The target is an EfeO-type cupredoxin-like domain-containing protein.

Target sequence: MIKRLLNQCMCFLLLLSFNATSKEYLIVLKDHLFYPSQIIIPVNKKVKLLIENQDSTPEEFDSFDLNREKVLYPNRKSIIYIGPLSKGHYEFFGEFSPNTARGVVIVSDEEGQHADN

Starting minibinder: MSELAKKLLKEFSKFMKRAYKELKAVGKLSKKEKRARMKRVKRAFRKLLQKLLAEIAKEEDEEEIEEAEEVAKKQKKRFMKFLDLWREAIAQ

The predicted pose of the binder on its target:
Amino acid sequence: MIKRLLNQCMCFLLLLSFNATSKEYLIVLKDHLFYPSQIIIPVNKKVKLLIENQDSTPEEFDSFDLNREKVLYPNRKSIIYIGPLSKGHYEFFGEFSPNTARGVVIVSDEEGQHADN
Amino acid sequence: MSELAKKLLKEFSKFMKRAYKELKAVGKLSKKEKRARMKRVKRAFRKLLQKLLAEIAKEEDEEEIEEAEEVAKKQKKRFMKFLDLWREAIAQ
Repeated sequence: MIKRLLNQCMCFLLLLSFNATSKEYLIVLKDHLFYPSQIIIPVNKKVKLLIENQDSTPEEFDSFDLNREKVLYPNRKSIIYIGPLSKGHYEFFGEFSPNTARGVVIVSDEEGQHADN
Repeated sequence: MSELAKKLLKEFSKFMKRAYKELKAVGKLSKKEKRARMKRVKRAFRKLLQKLLAEIAKEEDEEEIEEAEEVAKKQKKRFMKFLDLWREAIAQ
């Protein structure tokens, strides 16, 4: 019984260790489309976008609103940090497929977020 | 400079030579035709850039990738400034 409780405590400590990083949002580029094309993030928080290009051609994540520009190489994951941002809509697109590869980051308050601290 | 970065610079230089020749040739054209030619030059640059990024994607050395990306970024800025010359030619 004591050994089992110690194992549970170690698992919680490892989880806390992983939770110390920025919240991560996964985006897939496939067939010149971003999935999801809409991403909701909390106000005033730095977050990590992890974008996987599943197409065979290079793309470029481009956003005037986010002031970000990054090449998305085929079959690779790319990291883009954004925020902290104020409430609003922040559009992005693919430089080489701007009519199809489009999306938006929506910055808003999340339901259940503690705001009293 | 890496061989990859040198290759990229060579390809961009060849493109820019052709692009400047195109700009010099538009003085006799209407504004509509000048805009159409600028659009074609922009599309050709995008195709070149995407092709060269595909060459970078084959590289595994992160320092060589970063160097080649910096070359491409610098040449993209140079091309955007070159487009200002085209816009001036259209305005005449």

All structures and outcomes here come from a structural model and have not been checked by experiment.

What does K51A+A54M do to the starting design, our first reference? On the binder's second helix, Lys51 has no lasting target contact and Ala54 rests against target Pro58.

Prediction: The mutant is computed to be neutral and is not kept. Met54 also reaches target Pro74, apparently adding little.

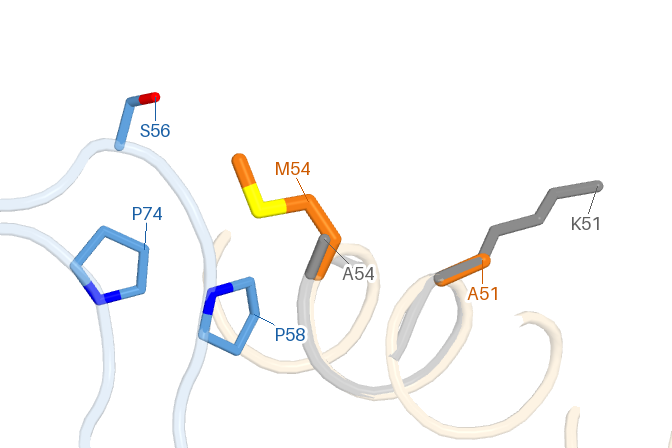
K51A+A54M near target Ser56, Pro58 and Pro74, with old side chains gray, new ones orange and target residues blue. Each close-up shows one of several predicted models, with close polar atoms joined by dashes; a bond that most other predictions lack is treated as absent in the text.

How does R46N+Q50M fare? On the same helix, Arg46 forms a salt bridge with target Glu95, while Gln50 hydrogen-bonds to the backbone of target Pro58 and leans on target Phe96.

Prediction: The calculation strongly disfavors it and finds no reliable binding mode. Asparagine lacks the charge and methionine the hydrogen-bond donor, so either loss could be responsible.

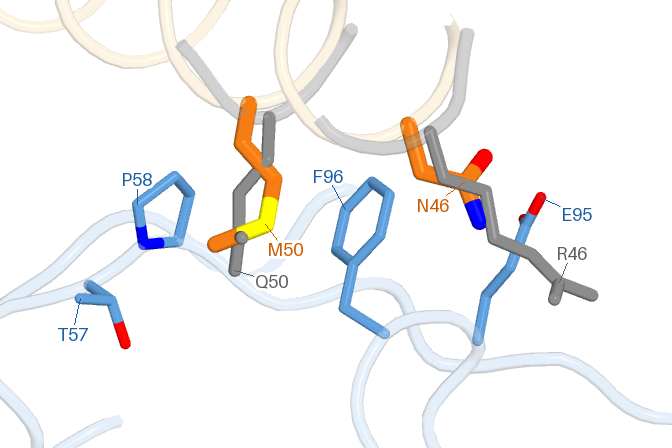
R46N+Q50M near target Thr57, Pro58, Glu95 and Phe96.

What about Q50M+I56W+A57W+I65F? Gln50 bonds to target Pro58. Binder Ile56 and Ala57 lie against target Tyr73, and Ala57's backbone bonds to target Arg76. Ile65, on the third helix, grazes both target residues.

Prediction: This is expected to hurt badly, leaving the binder's placement uncertain. Three added aromatics may crowd target Tyr73, and Gln50's donor is missing again.

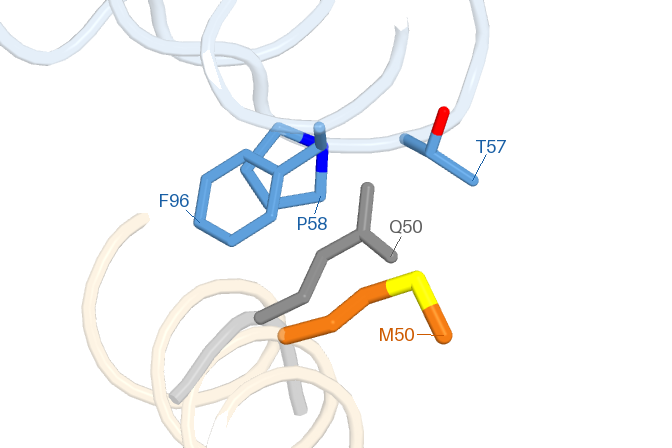
Q50M overlaid near target Thr57, Pro58 and Phe96.

What happens with I56L+A57V, at two binder positions that touch target Tyr73?

Prediction: The pair is computed to be highly unfavorable, with no dependable complex. Both swaps stay hydrophobic, suggesting that shape matters here: leucine branches differently from isoleucine, and valine needs more room than alanine.

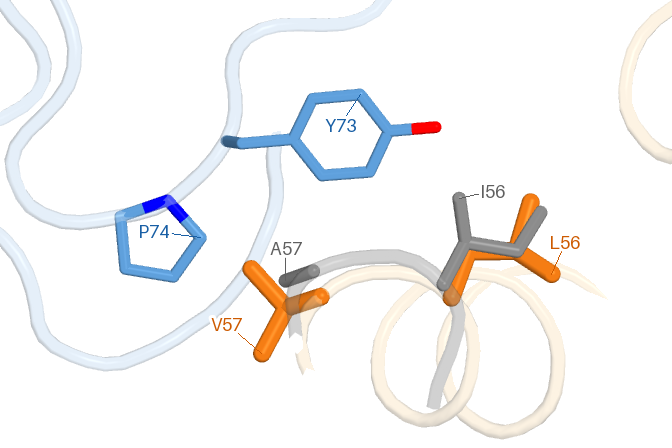
I56L+A57V near target Tyr73 and Pro74.

How does E69V+K76S affect the third helix? Binder Glu69 touches and hydrogen-bonds to target Tyr73, and binder Lys76 forms salt bridges with target Glu60 and Glu69.

Prediction: Affinity is expected to fall sharply, and the model cannot settle on a pose. Valine cannot make the hydrogen bond, and serine offers the acidic patch no positive charge; either may matter.

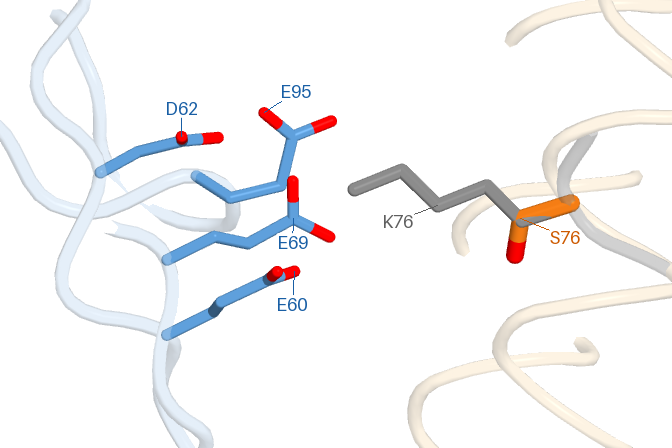
K76S overlaid near target Glu60, Asp62, Glu69 and Glu95.

What follows from A57S+E69W? Binder Ala57 contacts target Tyr73 and Arg76, and binder Glu69 bonds to that tyrosine.

Prediction: The mutant is heavily disfavored by the calculation and lacks a convincing docked position. Tryptophan replaces a hydrogen-bond acceptor with bulk, while serine adds polarity to a packing site, probably disturbing the fit around the tyrosine.

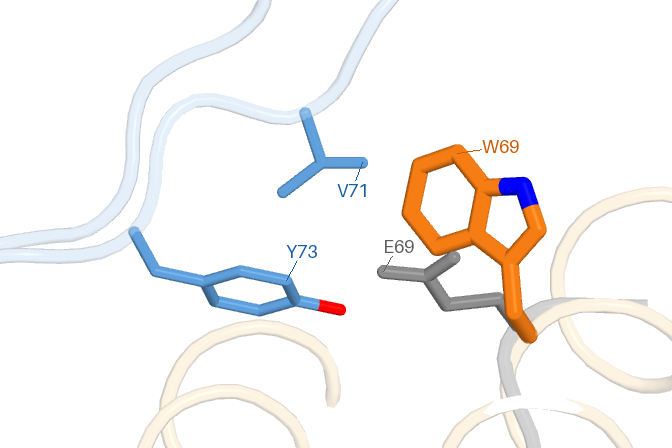
E69W overlaid near target Val71 and Tyr73.

What is the effect of F12L+L53Y? Phe12, on the binder's first helix, makes no regular target contact. Leu53, on the second, sits against target Pro58, Val71 and Phe96.

Prediction: The pair is computed to be favorable and becomes the reference. Tyr53 keeps all three partners, binder Arg46 gains a bond to the backbone of target Glu95, and binder Lys76 adds salt bridges to target Asp62 and Glu95. The ring plausibly fills this hydrophobic patch better, though F12L may contribute.

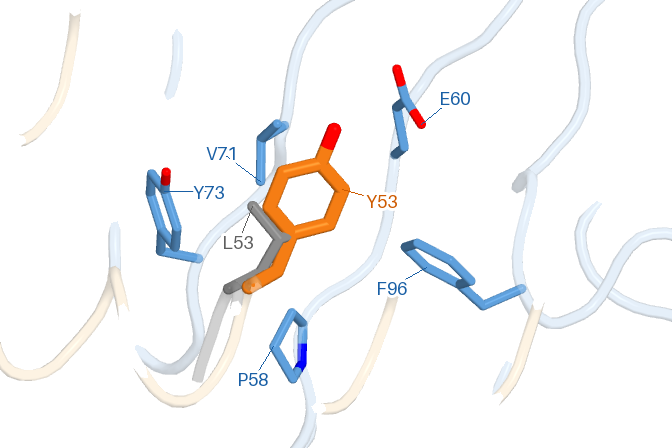
L53Y near target Pro58, Glu60, Val71, Tyr73 and Phe96.

How does I56V+K73R compare? Binder Ile56 contacts target Tyr73, and binder Lys73, on the third helix, only brushes target Glu69.

Prediction: It is expected to enhance affinity, and both swaps carry forward. Binder Arg73 forms a salt bridge with target Glu69, Val56 stays against the tyrosine and binder Ile65 joins it, although Arg46 loses its backbone bond. Arginine's reach and valine's compact, isoleucine-like branching could both help.

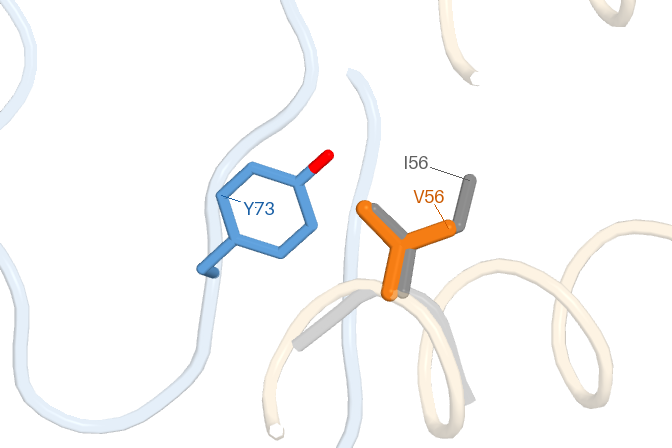
I56V beside target Tyr73.

What does K24E+A54W+I65V+L85E do? Binder Ala54 touches target Pro58 and Ile65 touches target Tyr73; Lys24 and Leu85 have no regular partner.

Prediction: No real change is expected, so the reference stands. Trp54 spreads over target Ser56, Thr57 and Pro58, and binder Arg73 packs closer to target Glu69, but Val65 largely withdraws from the tyrosine. Gains and losses may cancel.

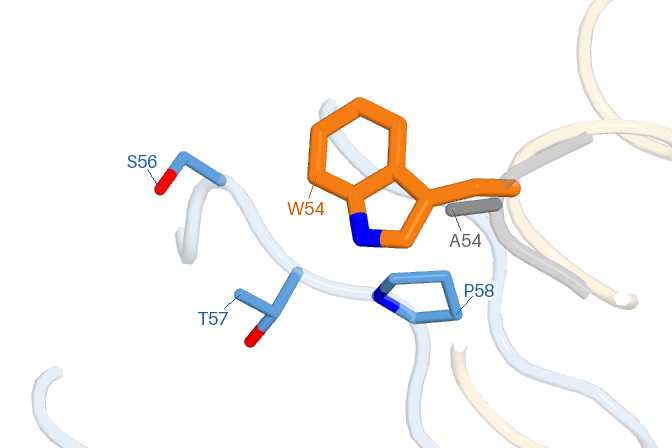
A54W near target Ser56, Thr57 and Pro58.

What of Y53V+E59Q+E69V+R73H? Binder Tyr53 covers the hydrophobic patch, and loop residue Glu59 skims target Arg76. Binder Glu69 bonds to target Tyr73, while binder Arg73 pairs with target Glu69.

Prediction: The calculation finds this very unfavorable and cannot place the binder reliably. Less packing, a lost hydrogen bond and a mostly uncharged histidine are all plausible causes.

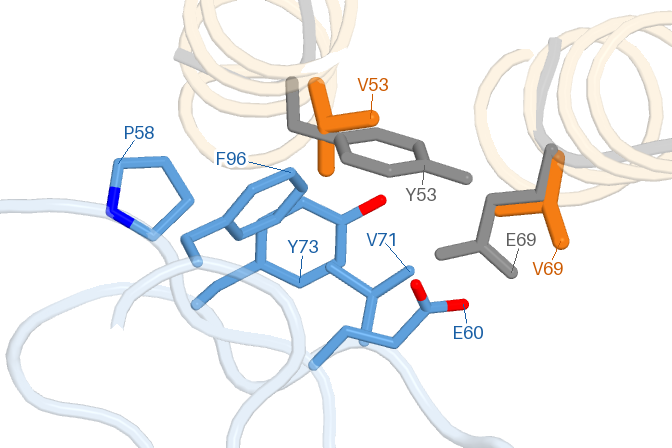
Y53V+E69V overlaid near target Pro58, Glu60, Val71, Tyr73 and Phe96.

How does Y53H+E69V fare? Binder Tyr53 meets target Pro58, Val71 and Phe96, and binder Glu69 bonds to target Tyr73.

Prediction: It is expected to reduce affinity greatly, with no trustworthy pose. The smaller, more polar histidine may suit the patch poorly, but E69V recurs in heavily disfavored mutants and could suffice.

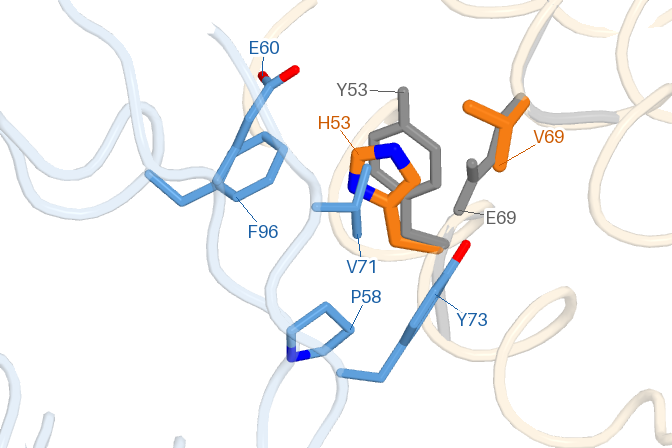
Y53H+E69V overlaid near target Pro58, Glu60, Val71, Tyr73 and Phe96.

What results from A54Q+E59D+E69A+K76R? The binder's Ala54, Glu59 and Glu69 meet target Pro58, Arg76 and Tyr73 respectively, Glu59 only faintly. Binder Lys76 bridges to target Glu60, Asp62 and Glu69.

Prediction: The mutant is computed to be strongly unfavorable, and it docks differently. Binder positions 54, 59 and 69 lose touch with the target, while binder Arg76 moves to target Phe64, Asp65 and Glu91. Changing two polar anchors together may release the original pose.

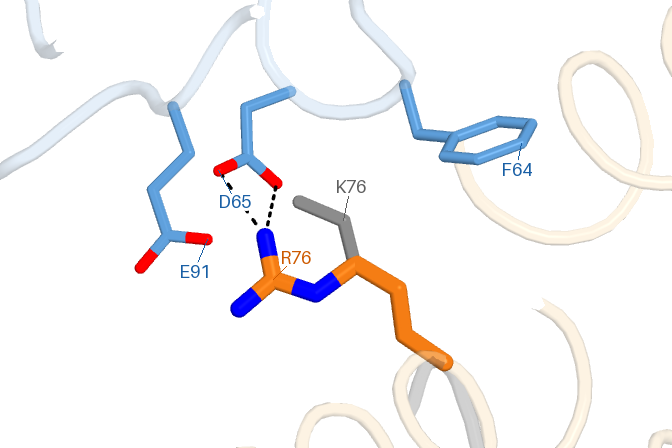
K76R in an overlay near target Phe64, Asp65 and Glu91.

What about K42L+R78K, on the binder's second and third helices, where neither residue consistently touches the target?

Prediction: The calculation favors the pair, making it the reference. Neither new residue contacts the target, yet binder Arg46 regains its bond to the backbone of target Glu95, and binder Arg73 packs against target Glu69. Any effect seems indirect; the contacts do not reveal its cause.

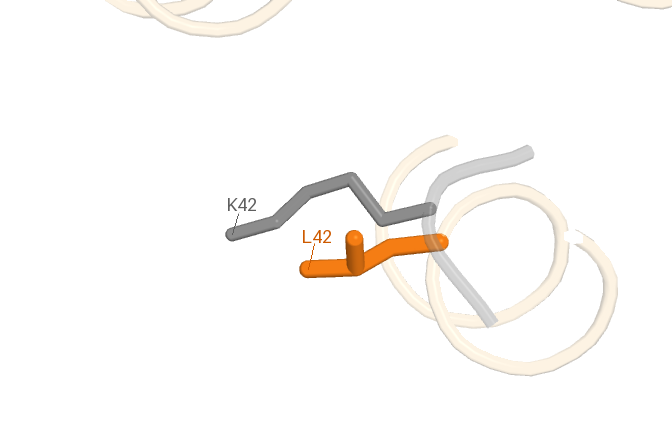
K42L, with no target residue close enough to draw.

How does R46F+E69R perform? Binder Arg46 holds target Glu95 by salt bridge and backbone bond and touches target Phe96. Binder Glu69 lies against target Val71 and Tyr73, bonding to the latter.

Prediction: A large loss of affinity is expected, and no clear complex emerges. Phenylalanine cannot supply arginine's polar bonds, and E69R turns an acceptor into a positively charged donor, so both anchors probably suffer.

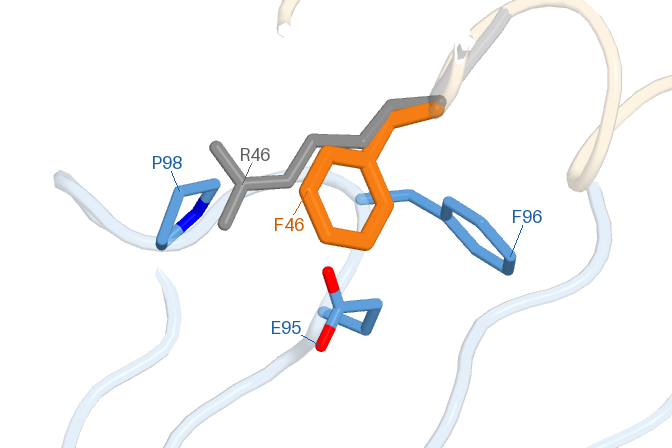
R46F overlaid near target Glu95, Phe96 and Pro98.

What does L49M+K76R change? Leu49, on the binder's second helix, contacts target Phe96, and binder Lys76 bridges to target Glu60, Asp62, Glu69 and Glu95.

Prediction: These conservative swaps are expected to hurt considerably. Met49 still reaches Phe96, but binder Arg76 misses Glu60. Binder Ile65 also leaves target Tyr73, and binder Glu69 leaves target Val71. Lysine's compact tip may fit among the four acids better, although L49M could share responsibility.

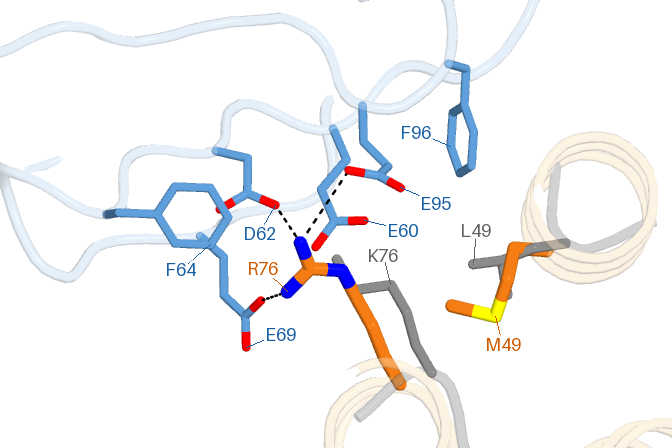
L49M+K76R near target Glu60, Asp62, Phe64, Glu69, Glu95 and Phe96.

What happens with A25E+L85E? Binder Ala25 lies in a loop and Leu85 on the third helix, both without lasting target contacts.

Prediction: The computed outcome is essentially unchanged, and neither swap is kept. Binder Arg46 picks up target Pro98, but the new glutamates find no partner, which may explain their indifference.

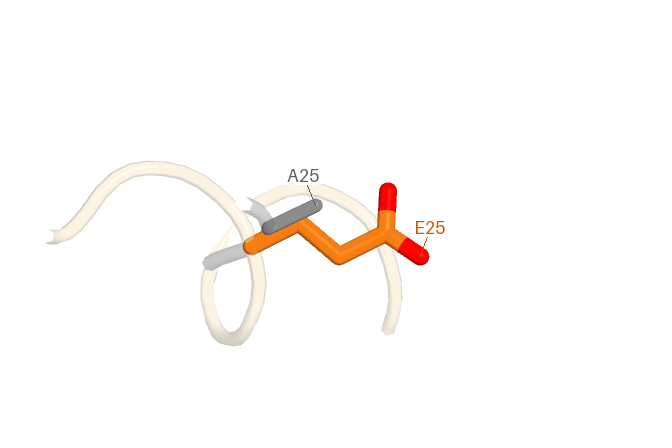
A25E, with no target residue within drawing range.

How does A54Q+E59V+I65V+E70R compare? Binder Ala54 rests on target Pro58 and Ile65 on target Tyr73. Glu59 and the third helix's Glu70 currently have no steady partner.

Prediction: The set is expected to help and becomes the reference. Gln54 keeps Pro58 and hydrogen-bonds to the backbone of target Ser56. Val65 only grazes the tyrosine, and Val59 and Arg70 stay clear. The new bond may contribute, as may removing two negative charges near an acidic site. A54Q is not sufficient everywhere, since the mutant that docked differently also carried it.

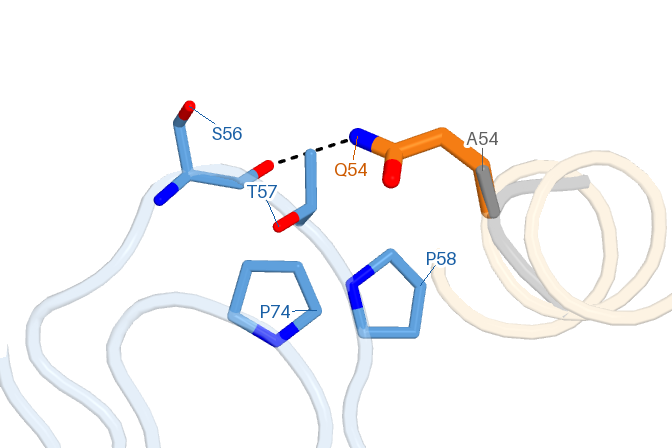
A54Q near target Ser56, Thr57, Pro58 and Pro74.

What is the effect of L49Q+Q50F+Y53F+K76R? Binder Leu49, Gln50 and Tyr53 all touch target Phe96. Gln50 also bonds to target Pro58, Tyr53 now reaches target Tyr73, and binder Lys76 engages four acids.

Prediction: The calculation disfavors this by a wide margin. Gln49 retains Phe96 and Phe50 adds target Thr57, but the bond to Pro58 disappears. Phe53 loses target Tyr73, and binder Arg76 again misses target Glu60. Gln54's bond and binder Glu69's contact with target Val71 also go. Extra packing seemingly cannot repay these losses.

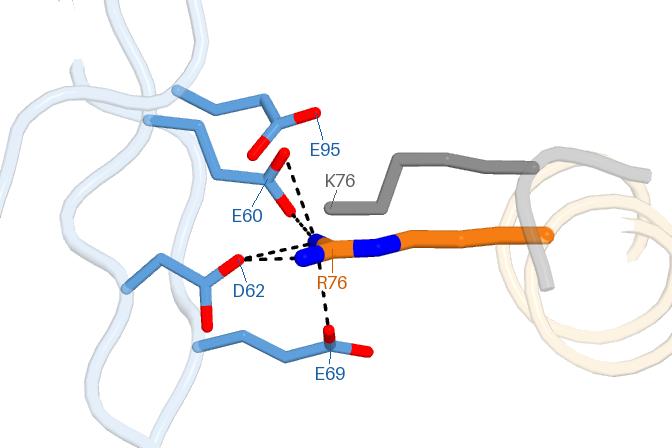
K76R near target Glu60, Asp62, Glu69 and Glu95.

What does L49I+Y53W+A57P+E69F do? Binder Leu49 and Tyr53 cover target Phe96, Tyr53 and Ala57 touch target Tyr73, and binder Glu69 bonds to that tyrosine.

Prediction: It is computed to be severely unfavorable, without a credible pose. Proline may distort the helix end, tryptophan may overfill the patch, and phenylalanine cannot keep the hydrogen bond.

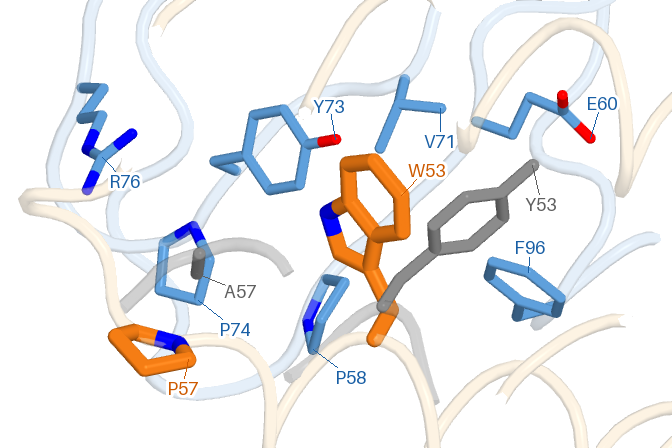
Y53W+A57P overlaid near target Pro58, Glu60, Val71, Tyr73, Pro74, Arg76 and Phe96.

The best design carries F12L+K42L+L53Y+A54Q+I56V+E59V+I65V+E70R+K73R+R78K. It is strongly favored over the start, and the model is confident of its interface.

Final sequence: MSELAKKLLKELSKFMKRAYKELKAVGKLSKKEKRARMKRVLRAFRKLLQKLYQEVAKVEDEEEVEEAERVARKQKKKFMKFLDLWREAIAQ

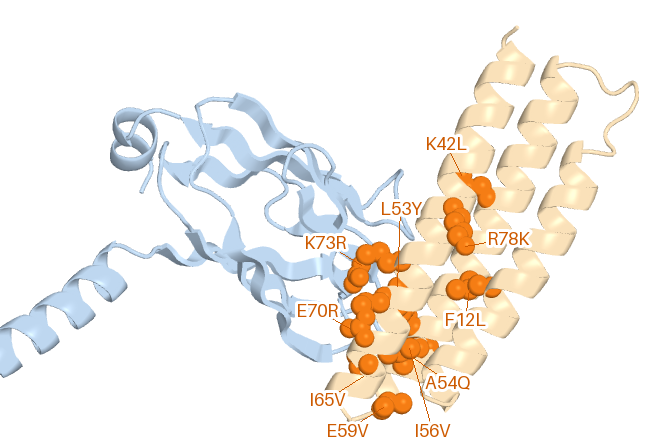
The final complex, with target pale blue, binder pale orange and changed side chains as orange spheres.

The predictions favor a binder that covers target Pro58, Val71, Tyr73 and Phe96 with well-fitted side chains: Leu49, Tyr53, a compact Val56 and a small Ala57, whose backbone also bonds to target Arg76. Around this patch they favor specific polar partners. Binder Gln50 and Gln54 bond to the backbone of target Pro58 and Ser56, and binder Glu69 to target Tyr73. The target's acids call for positive charge: binder Arg46 for Glu95, Arg73 for Glu69, and Lys76 for the cluster of Glu60, Asp62, Glu69 and Glu95.

The predictions argue against enlarging binder Ala57, replacing binder Arg46, Gln50 or Glu69, or treating arginine as equivalent to Lys76. Position 54 tolerates bulk but shows no clear gain from it. Because every swap comes with others, these preferences are inferred from combinations.